Changing a minibinder against a MarR family regulator

The binder covers a largely helical surface of a MarR family DNA-binding transcriptional regulator from Propionibacteriales, where leucines, alanines and tyrosines lie among charged side chains.

Target sequence: MGTAVRNLRSLILAGEYYRQAVSEAIGLGTTETQALSYLAVHGESGQSLLARDLGLTSSASTSLVDRLERQGVAERVRHPHDRRRLIVRLTDRGRAVVEESYAWLASTLEQVEPDELEHVSAILAFLADDLKTRTAGRQASGWRGLTHALPV

Starting binder, 63 residues: MKKKYDFNFNLEDPDDRKNFKLAKEYVKAVRDGDKDKIKEIADEGDMKKIVALILAMIIFGVS

Folding the sequences together gives this model.
């Protein structure tokens, strides 16, 4: 039916498979690897902001950060201007994990012709932002669109 | 004929941290249709790394 829809689904599934493989290789869960990537993209972050952006409860985020600290990939530090707030940041080991996983993932782009890469860039950039924006909007206003998108 | 991409990331390297920031700005510029900003980002950053970062953010569920 829709070749583009099928290809998008396949890319999403392949990405999930890759993320799971990375998690298994480093001995972390997929939520932990998502948190590591979050910290790499956004830098050190308040724990409450990390929890909100990952869709976690306060208690789930505390457990997540405890596991990251136990594995030596992230650490809590006191906020420089408010000691009651905790900031989560990558350790050297955490940075190395993200850097290696990104380098491995990026190698897939080697098979894309350079002049096609800019077109691919624009499509990926649009889809990434659109999915994030639409997801945030749904969480704020409800998931009415999901029941609408389910044909009989 | 194409050389293998030399994709290494160093999160302590200012250029790579800049490419992370530019990847986020690129998405906004494309959405806004801001062709001047898109060109500015492509000239300022490493587009191969920017595309790789966009892909990684999609795969790892980060924006």
């Amino acid at each position: 039916m829709g070749t583009a829809v099928r290809n998008l689904r396949s890319l999403i599934l392949a990405g999930e498979y890759y993320r799971q493989a990375v998690s298994e290789a480093i001995g972390l869960g997929t939520t932990e690897t998502q948190a590591l990537s979050y910290l790499a993209v956004h830098g050190e972050s308040g724990q409450s902001l990390l929890a909100r952006d990952l869709g976690l409860t306060s208690s789930a985020s505390t457990s997540l950060v405890d596991r990251l600290e136990r594995q030596g990939v992230a650490e809590r530090v006191r906020h420089p201007h408010d000691r009651r707030r905790l900031i989560v940041r990558l350790t050297d080991r955490g940075r190395a994990v993200v850097e290696e996983s990104y380098a491995w993932l990026a190698s897939t782009l080697e098979q894309v012709e350079p002049d096609e890469l800019e077109h691919v860039s624009a499509i990926l950039a649009f889809l990434a932002d659109d999915l994030k924006t639409r997801t945030a909007g749904r969480q704020a206003s409800g998931w009415r669109g999901l029941t609408h998108a389910l044909p009989v | 004929m194409k050389k293998k991409y030399d994709f290494n990331f160093n999160l302590e390297d200012p250029d790579d941290r800049k490419n992370f920031k530019l990847a986020k700005e690129y998405v906004k510029a494309v959405r806004d249709g801001d062709k001047d900003k898109i060109k500015e980002i492509a000239d300022e950053g490493d587009m191969k790394k920017i595309v790789a970062l966009i892909l990684a953010m999609i795969i790892f569920g980060v924006s």

Every structure and every effect on binding here is computed, not measured. Each mutant is made from the running best, initially the starting binder, and its changes carry forward only if it does better.

The first mutant pairs K4H with A52W, and predicted target engagement is reduced. Binder Lys4, in a loop, only grazes target Glu110, while Ala52 in helix 3 rests on target Ala106. The mutant cannot be placed confidently. Tryptophan may be too bulky, but the changes are not separated.

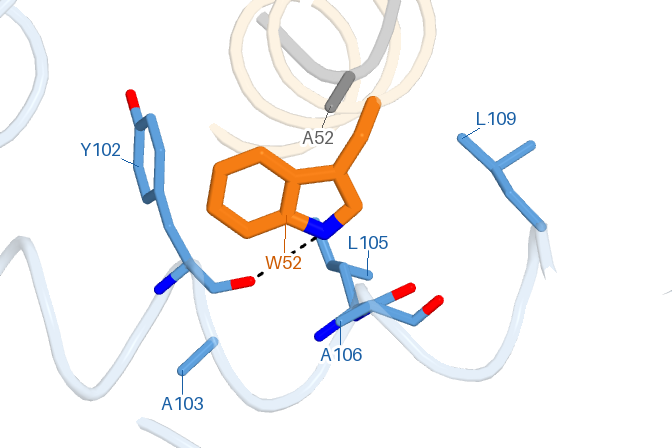
A52W near target Leu105, Ala106 and Leu109, with the old side chain gray, the new one orange and target residues blue. In every panel, a dashed line is a polar contact in that particular model; the discussion ignores those that don't recur across predictions.

L55Q is predicted to be strongly unfavorable. Binder Leu55 in helix 3 lies against target Leu105, and with glutamine no reliable pose emerges. Burying an amide without hydrogen-bond partners is a likely cost.

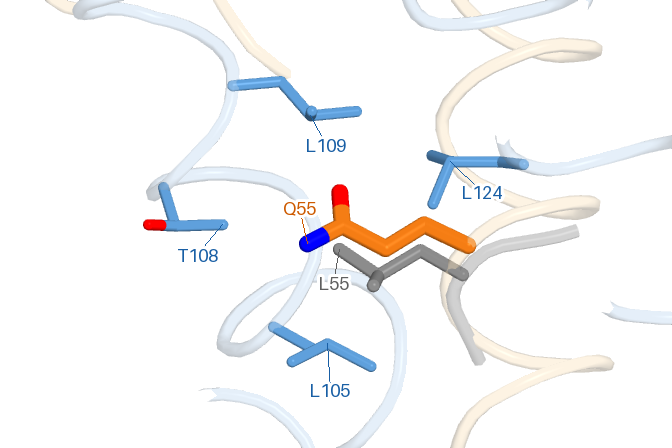
L55Q, laid onto the earlier pose, near target Leu105, Leu109 and Leu124.

Here's the takeaway for A52F: predicted binding deteriorates. The alanine's fit against target Ala106 again gives way to an uncertain pose. This change stands alone, which strengthens the inference that an aromatic ring is too large here.

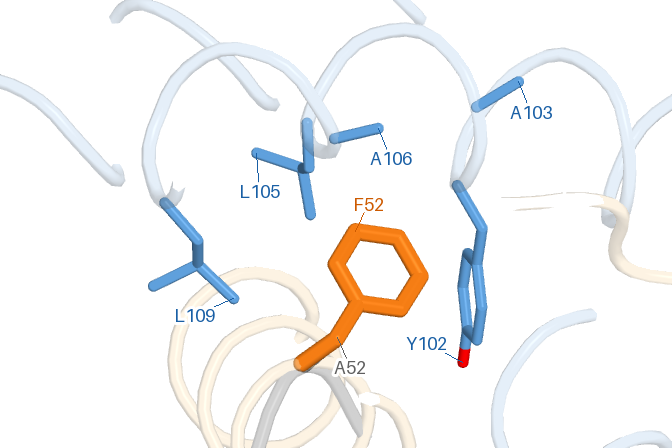
A52F near target Tyr102, Ala106 and Leu109.

In the mutant with K4R, F9L and V62M, predicted binding is greatly diminished. All are binder loop positions: Phe9 touches target Glu99, Tyr102, Ala103 and Ala106, and Val62 meets target Ser37, Tyr38 and Val41. With no dependable new pose, the loss cannot be traced to any one change.

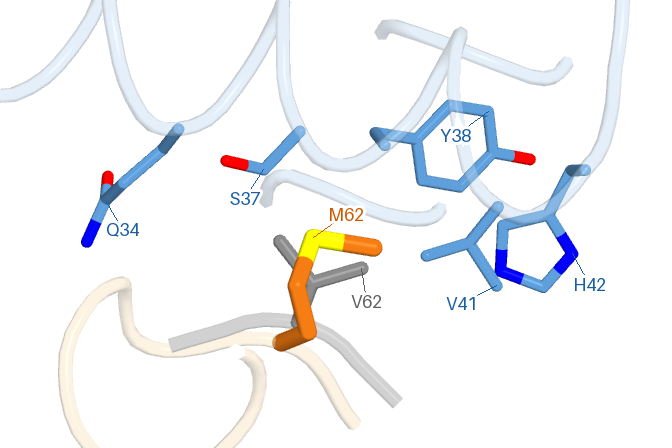
V62M near target Ser37, Tyr38 and Val41.

With I59R, predicted engagement is sharply reduced. Binder Ile59 in helix 3 nestles against target Gly15 and Leu105, and the mutant finds no convincing placement. This nonpolar spot probably cannot accommodate a long, charged side chain.

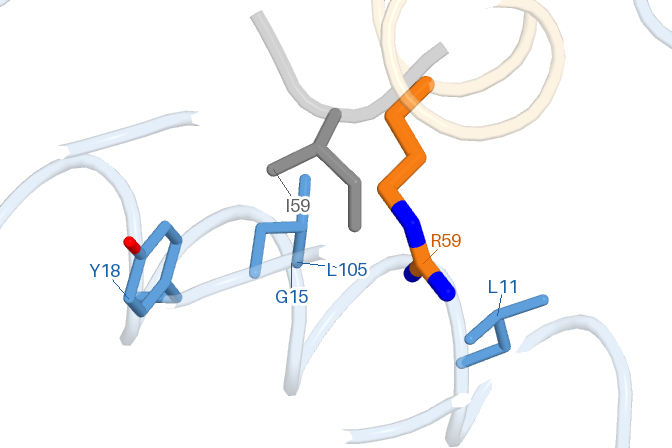
I59R, laid onto the earlier pose, near target Gly15, Tyr18 and Leu105.

Y26F is predicted to be favorable and becomes the running best. Binder Tyr26 in helix 1 hydrogen-bonds to target Ser121. Phenylalanine gives up that bond, stays against target Ser121 and Ala122, and trades target Ala125 for Glu118, which binder Ile38 now also touches. The hydroxyl's bond may not repay the cost of shedding its water.

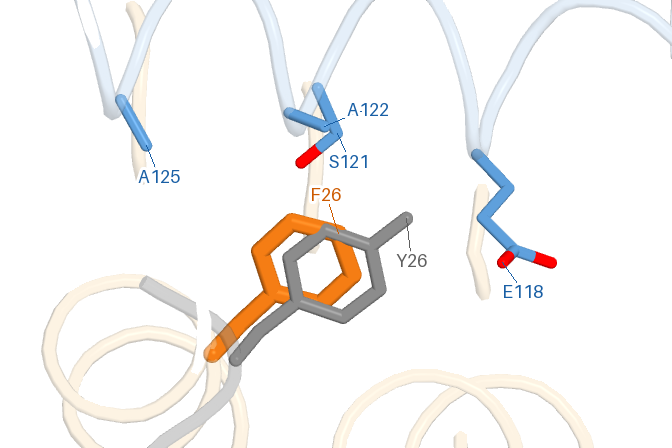
Y26F near target Glu118, Ser121, Ala122 and Ala125.

The takeaway for A56H is that predicted binding deteriorates. Binder Ala56 in helix 3 touches target Tyr102; histidine also reaches target Ser37 and Leu105 and hydrogen-bonds to Ser101. Losses elsewhere may outweigh this: binder Phe60 leaves target Tyr102, and binder Arg17 and Ser63 lose hydrogen bonds.

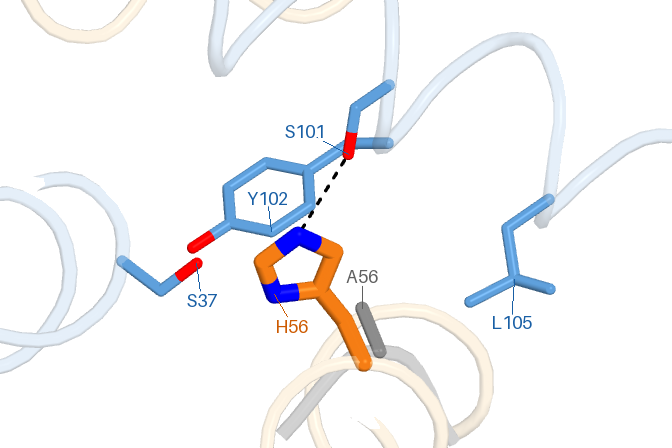
A56H near target Ser37, Ser101, Tyr102 and Leu105.

In mutant F7S, predicted binding is preserved, and a tie is not carried forward. Serine touches target Ala106 as the binder's loop phenylalanine does, so the ring seems dispensable at this stage.

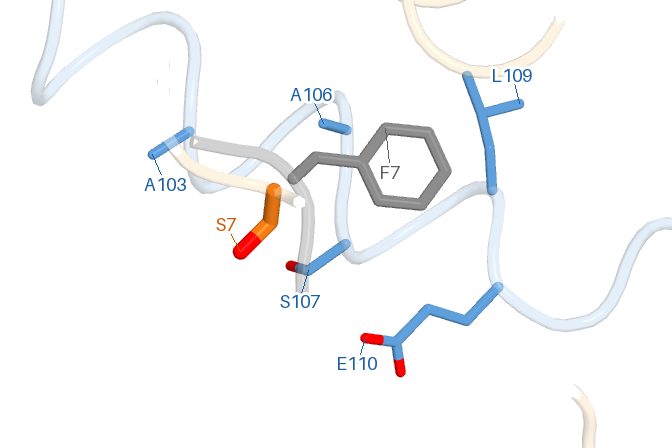
F7S near target Ala103, Ala106 and Glu110.

With I38Y, predicted engagement is comparable to the running best. Binder Ile38 in helix 2 leans on target Glu118, and tyrosine extends the contact to target Ala122 without evident benefit.

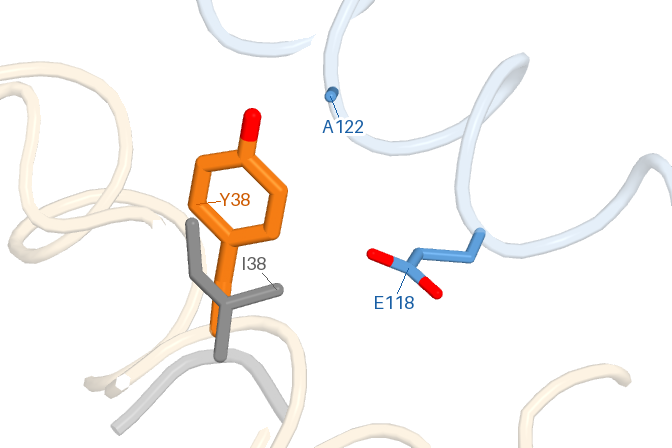
I38Y near target Glu118 and Ala122.

E12D has essentially no predicted effect. The shorter acid in this binder loop keeps the salt bridge to target Arg95 and no longer sits close to the like charge of target Asp92. Any relief may be offset by lost contacts, including that of binder Leu11 with target Val98.

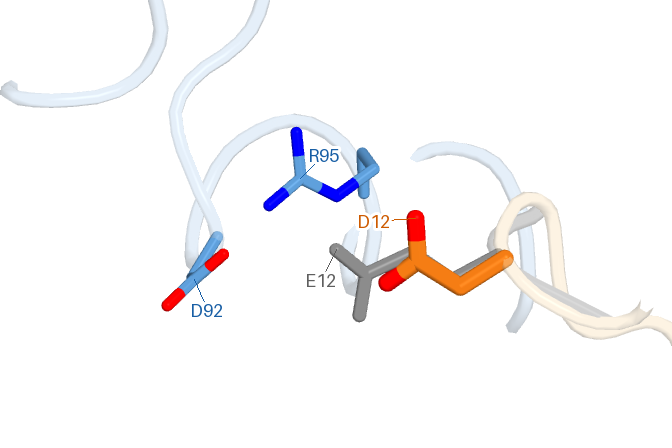
E12D near target Asp92 and Arg95.

Here's the takeaway for Y5M with K24F: predicted binding deteriorates badly. Binder Tyr5, in a loop, has no steady contact in the running best, whereas methionine touches target Ala103. In helix 1, binder Lys24 lies against target Val41 and hydrogen-bonds to its backbone; phenylalanine meets target His42 instead. That lost bond may matter, though neither change is tested alone.

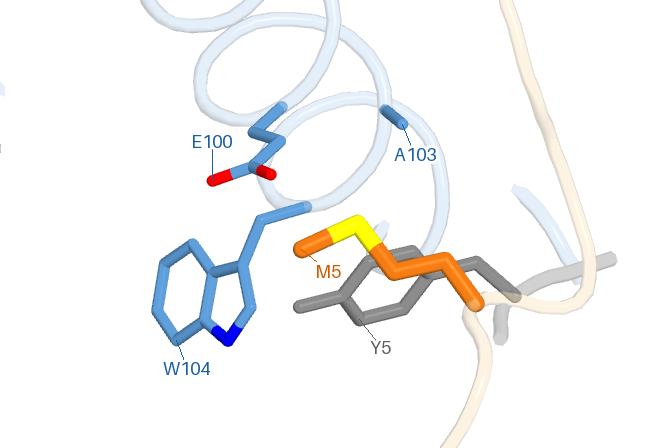
Y5M near target Glu100, Ala103 and Trp104.

In the mutant with D6S and N8A, predicted binding is preserved. Serine replaces a binder loop acid close to target Glu110 and hydrogen-bonds to that glutamate, while position 8 has no stable partner either way. Binder Arg17 loses its bond to the backbone of target Ala40, perhaps cancelling the gain.

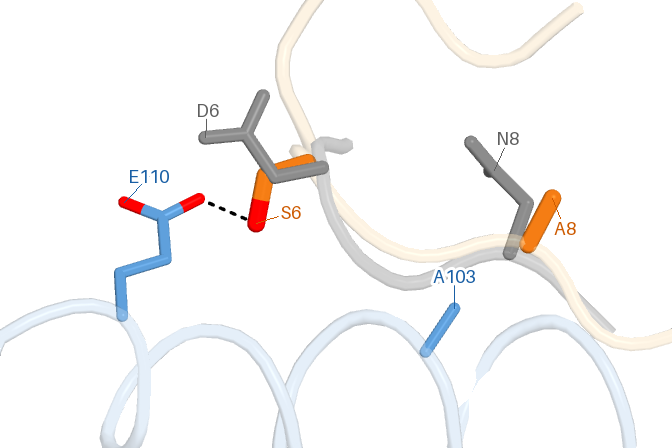
D6S and N8A near target Ala103 and Glu110.

I58W reduces predicted engagement. Binder Ile58 in helix 3 sits on target Leu124 and Ala128. Tryptophan keeps Ala128 but exchanges Leu124 for target Leu11 and Ile12, and binder Lys24 loses its bond to target Val41. The large ring may nudge the binder out of place.

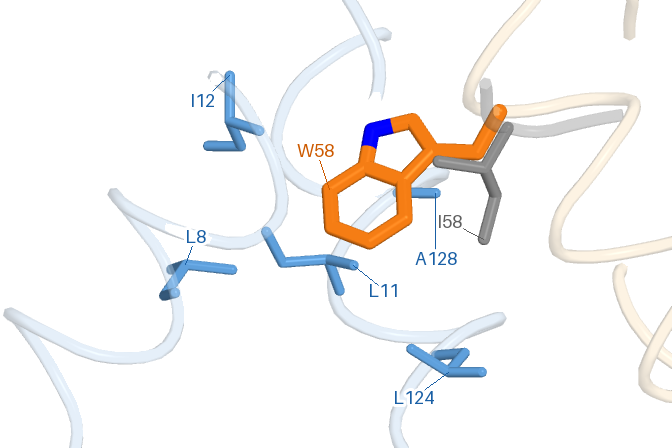
I58W near target Leu11, Ile12, Leu124 and Ala128.

I38R with K48F is predicted to be favorable, and both enter the running best. Binder Arg38 adds a salt bridge to the existing contact with target Glu118. In helix 3, where Lys48 touches only target Leu117, phenylalanine also covers target Ala106 and Leu109. Binder Lys4 gains a salt bridge to target Glu113 too. Charge pairing and nonpolar burial could each contribute.

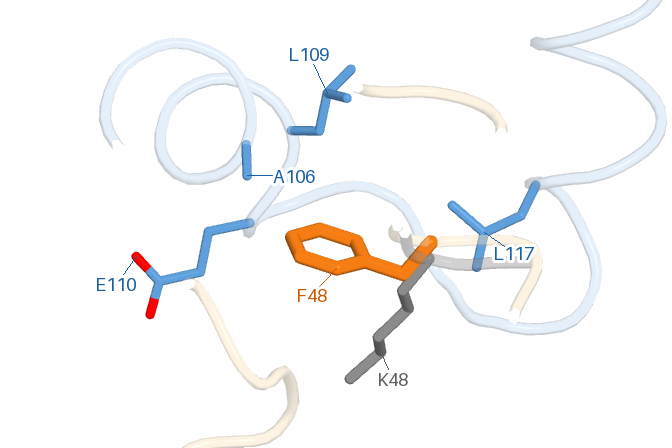
K48F near target Ala106, Leu109 and Leu117.

The takeaway for A52V is that predicted binding improves, so it is kept. Valine retains the alanine's contact with target Ala106 and adds target Leu105 and Leu109. Given the phenylalanine and tryptophan mutants, this space appears to fit a small branched side chain but not a ring.

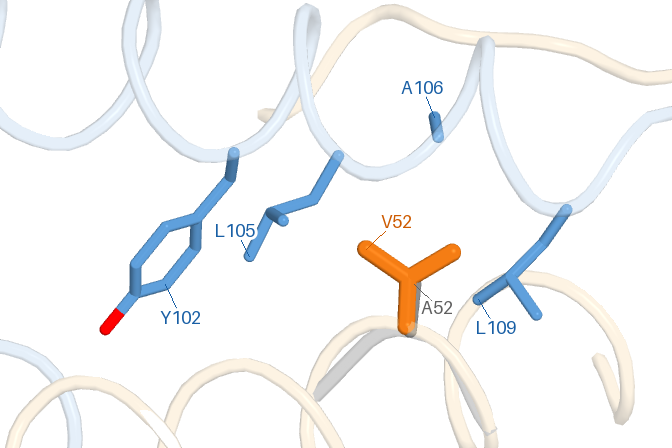
A52V near target Leu105, Ala106 and Leu109.

In the mutant with Y5F, L11V and F26Y, predicted binding is greatly diminished. Binder Tyr5 by now hydrogen-bonds to the backbone of target Val112 and touches target Glu110, Pro114 and Leu117; phenylalanine keeps only Glu110. Shortening the binder's loop Leu11 loses packing against target Val98 and Glu99. Binder Tyr26 bonds to target Glu118 but reverses an earlier gain. Any of these could share the blame.

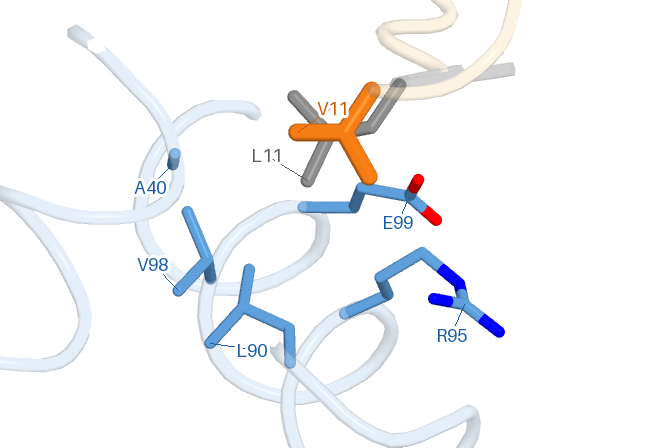
L11V near target Ala40, Arg95, Val98 and Glu99.

With F48I, predicted engagement is sharply reduced. Isoleucine holds target Leu117 but misses target Ala106 and Leu109, and binder Lys4 and Tyr5 slip off target Pro114. Being nonpolar seems insufficient here without the ring's reach.

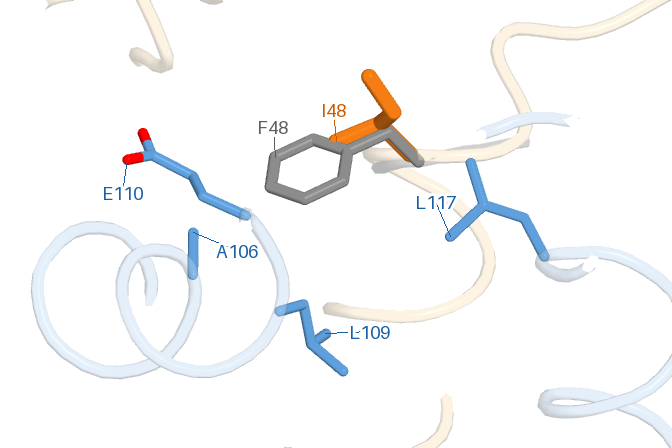
F48I near target Ala106, Leu109 and Leu117.

F20M, V51L and A56H together are predicted to be favorable and are kept. In helix 1, binder Met20 retains target Val41 and Tyr102 but releases Ala40. In helix 3, binder Leu51 adds target Val112 and Val120 to Leu109 and Ser121, and binder His56 hydrogen-bonds to target Ser37 and Ser101. Since A56H alone does worse in an earlier design, either its surroundings now suit it or its companions outweigh its cost.

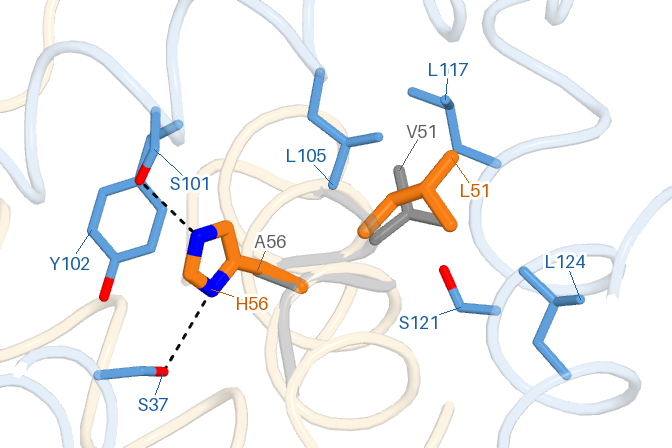
V51L and A56H near target Ser37, Ser101, Leu105 and Ser121.

This last mutant is the overall best, predicted to bind far better than the start. It carries F20M, Y26F, I38R, K48F, V51L, A52V and A56H.

Final sequence: MKKKYDFNFNLEDPDDRKNMKLAKEFVKAVRDGDKDKRKEIADEGDMFKILVLILHMIIFGVS

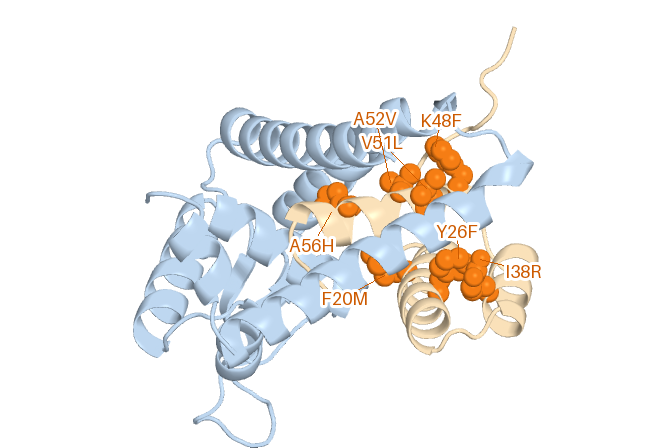
The final complex, with the target pale blue, the binder pale orange and changed side chains as orange spheres.

The predictions favor a closely fitted nonpolar face on binder helix 3, laid against target Leu105, Ala106, Leu109 and Leu117. That means phenylalanine at binder position 48, valine at 52, leucine at 55, and isoleucines at 58 and 59. Near target Glu118, they favor phenylalanine over tyrosine at binder position 26. Binder Arg38, Met20, Leu51 and His56 are supported only in combinations. Binder Tyr5, Phe9, Leu11, Lys24 and Val62 seem worth keeping, although that evidence also comes from grouped changes.

The predictions argue against polar or charged side chains at binder positions 55 and 59, large rings at 52 and 58, and a shorter side chain at 48. The changes tried at loop positions 6, 7, 8 and 12 make little difference. An added hydrogen bond does not reliably help, so each new contact is best weighed against what the rest of the interface gives up.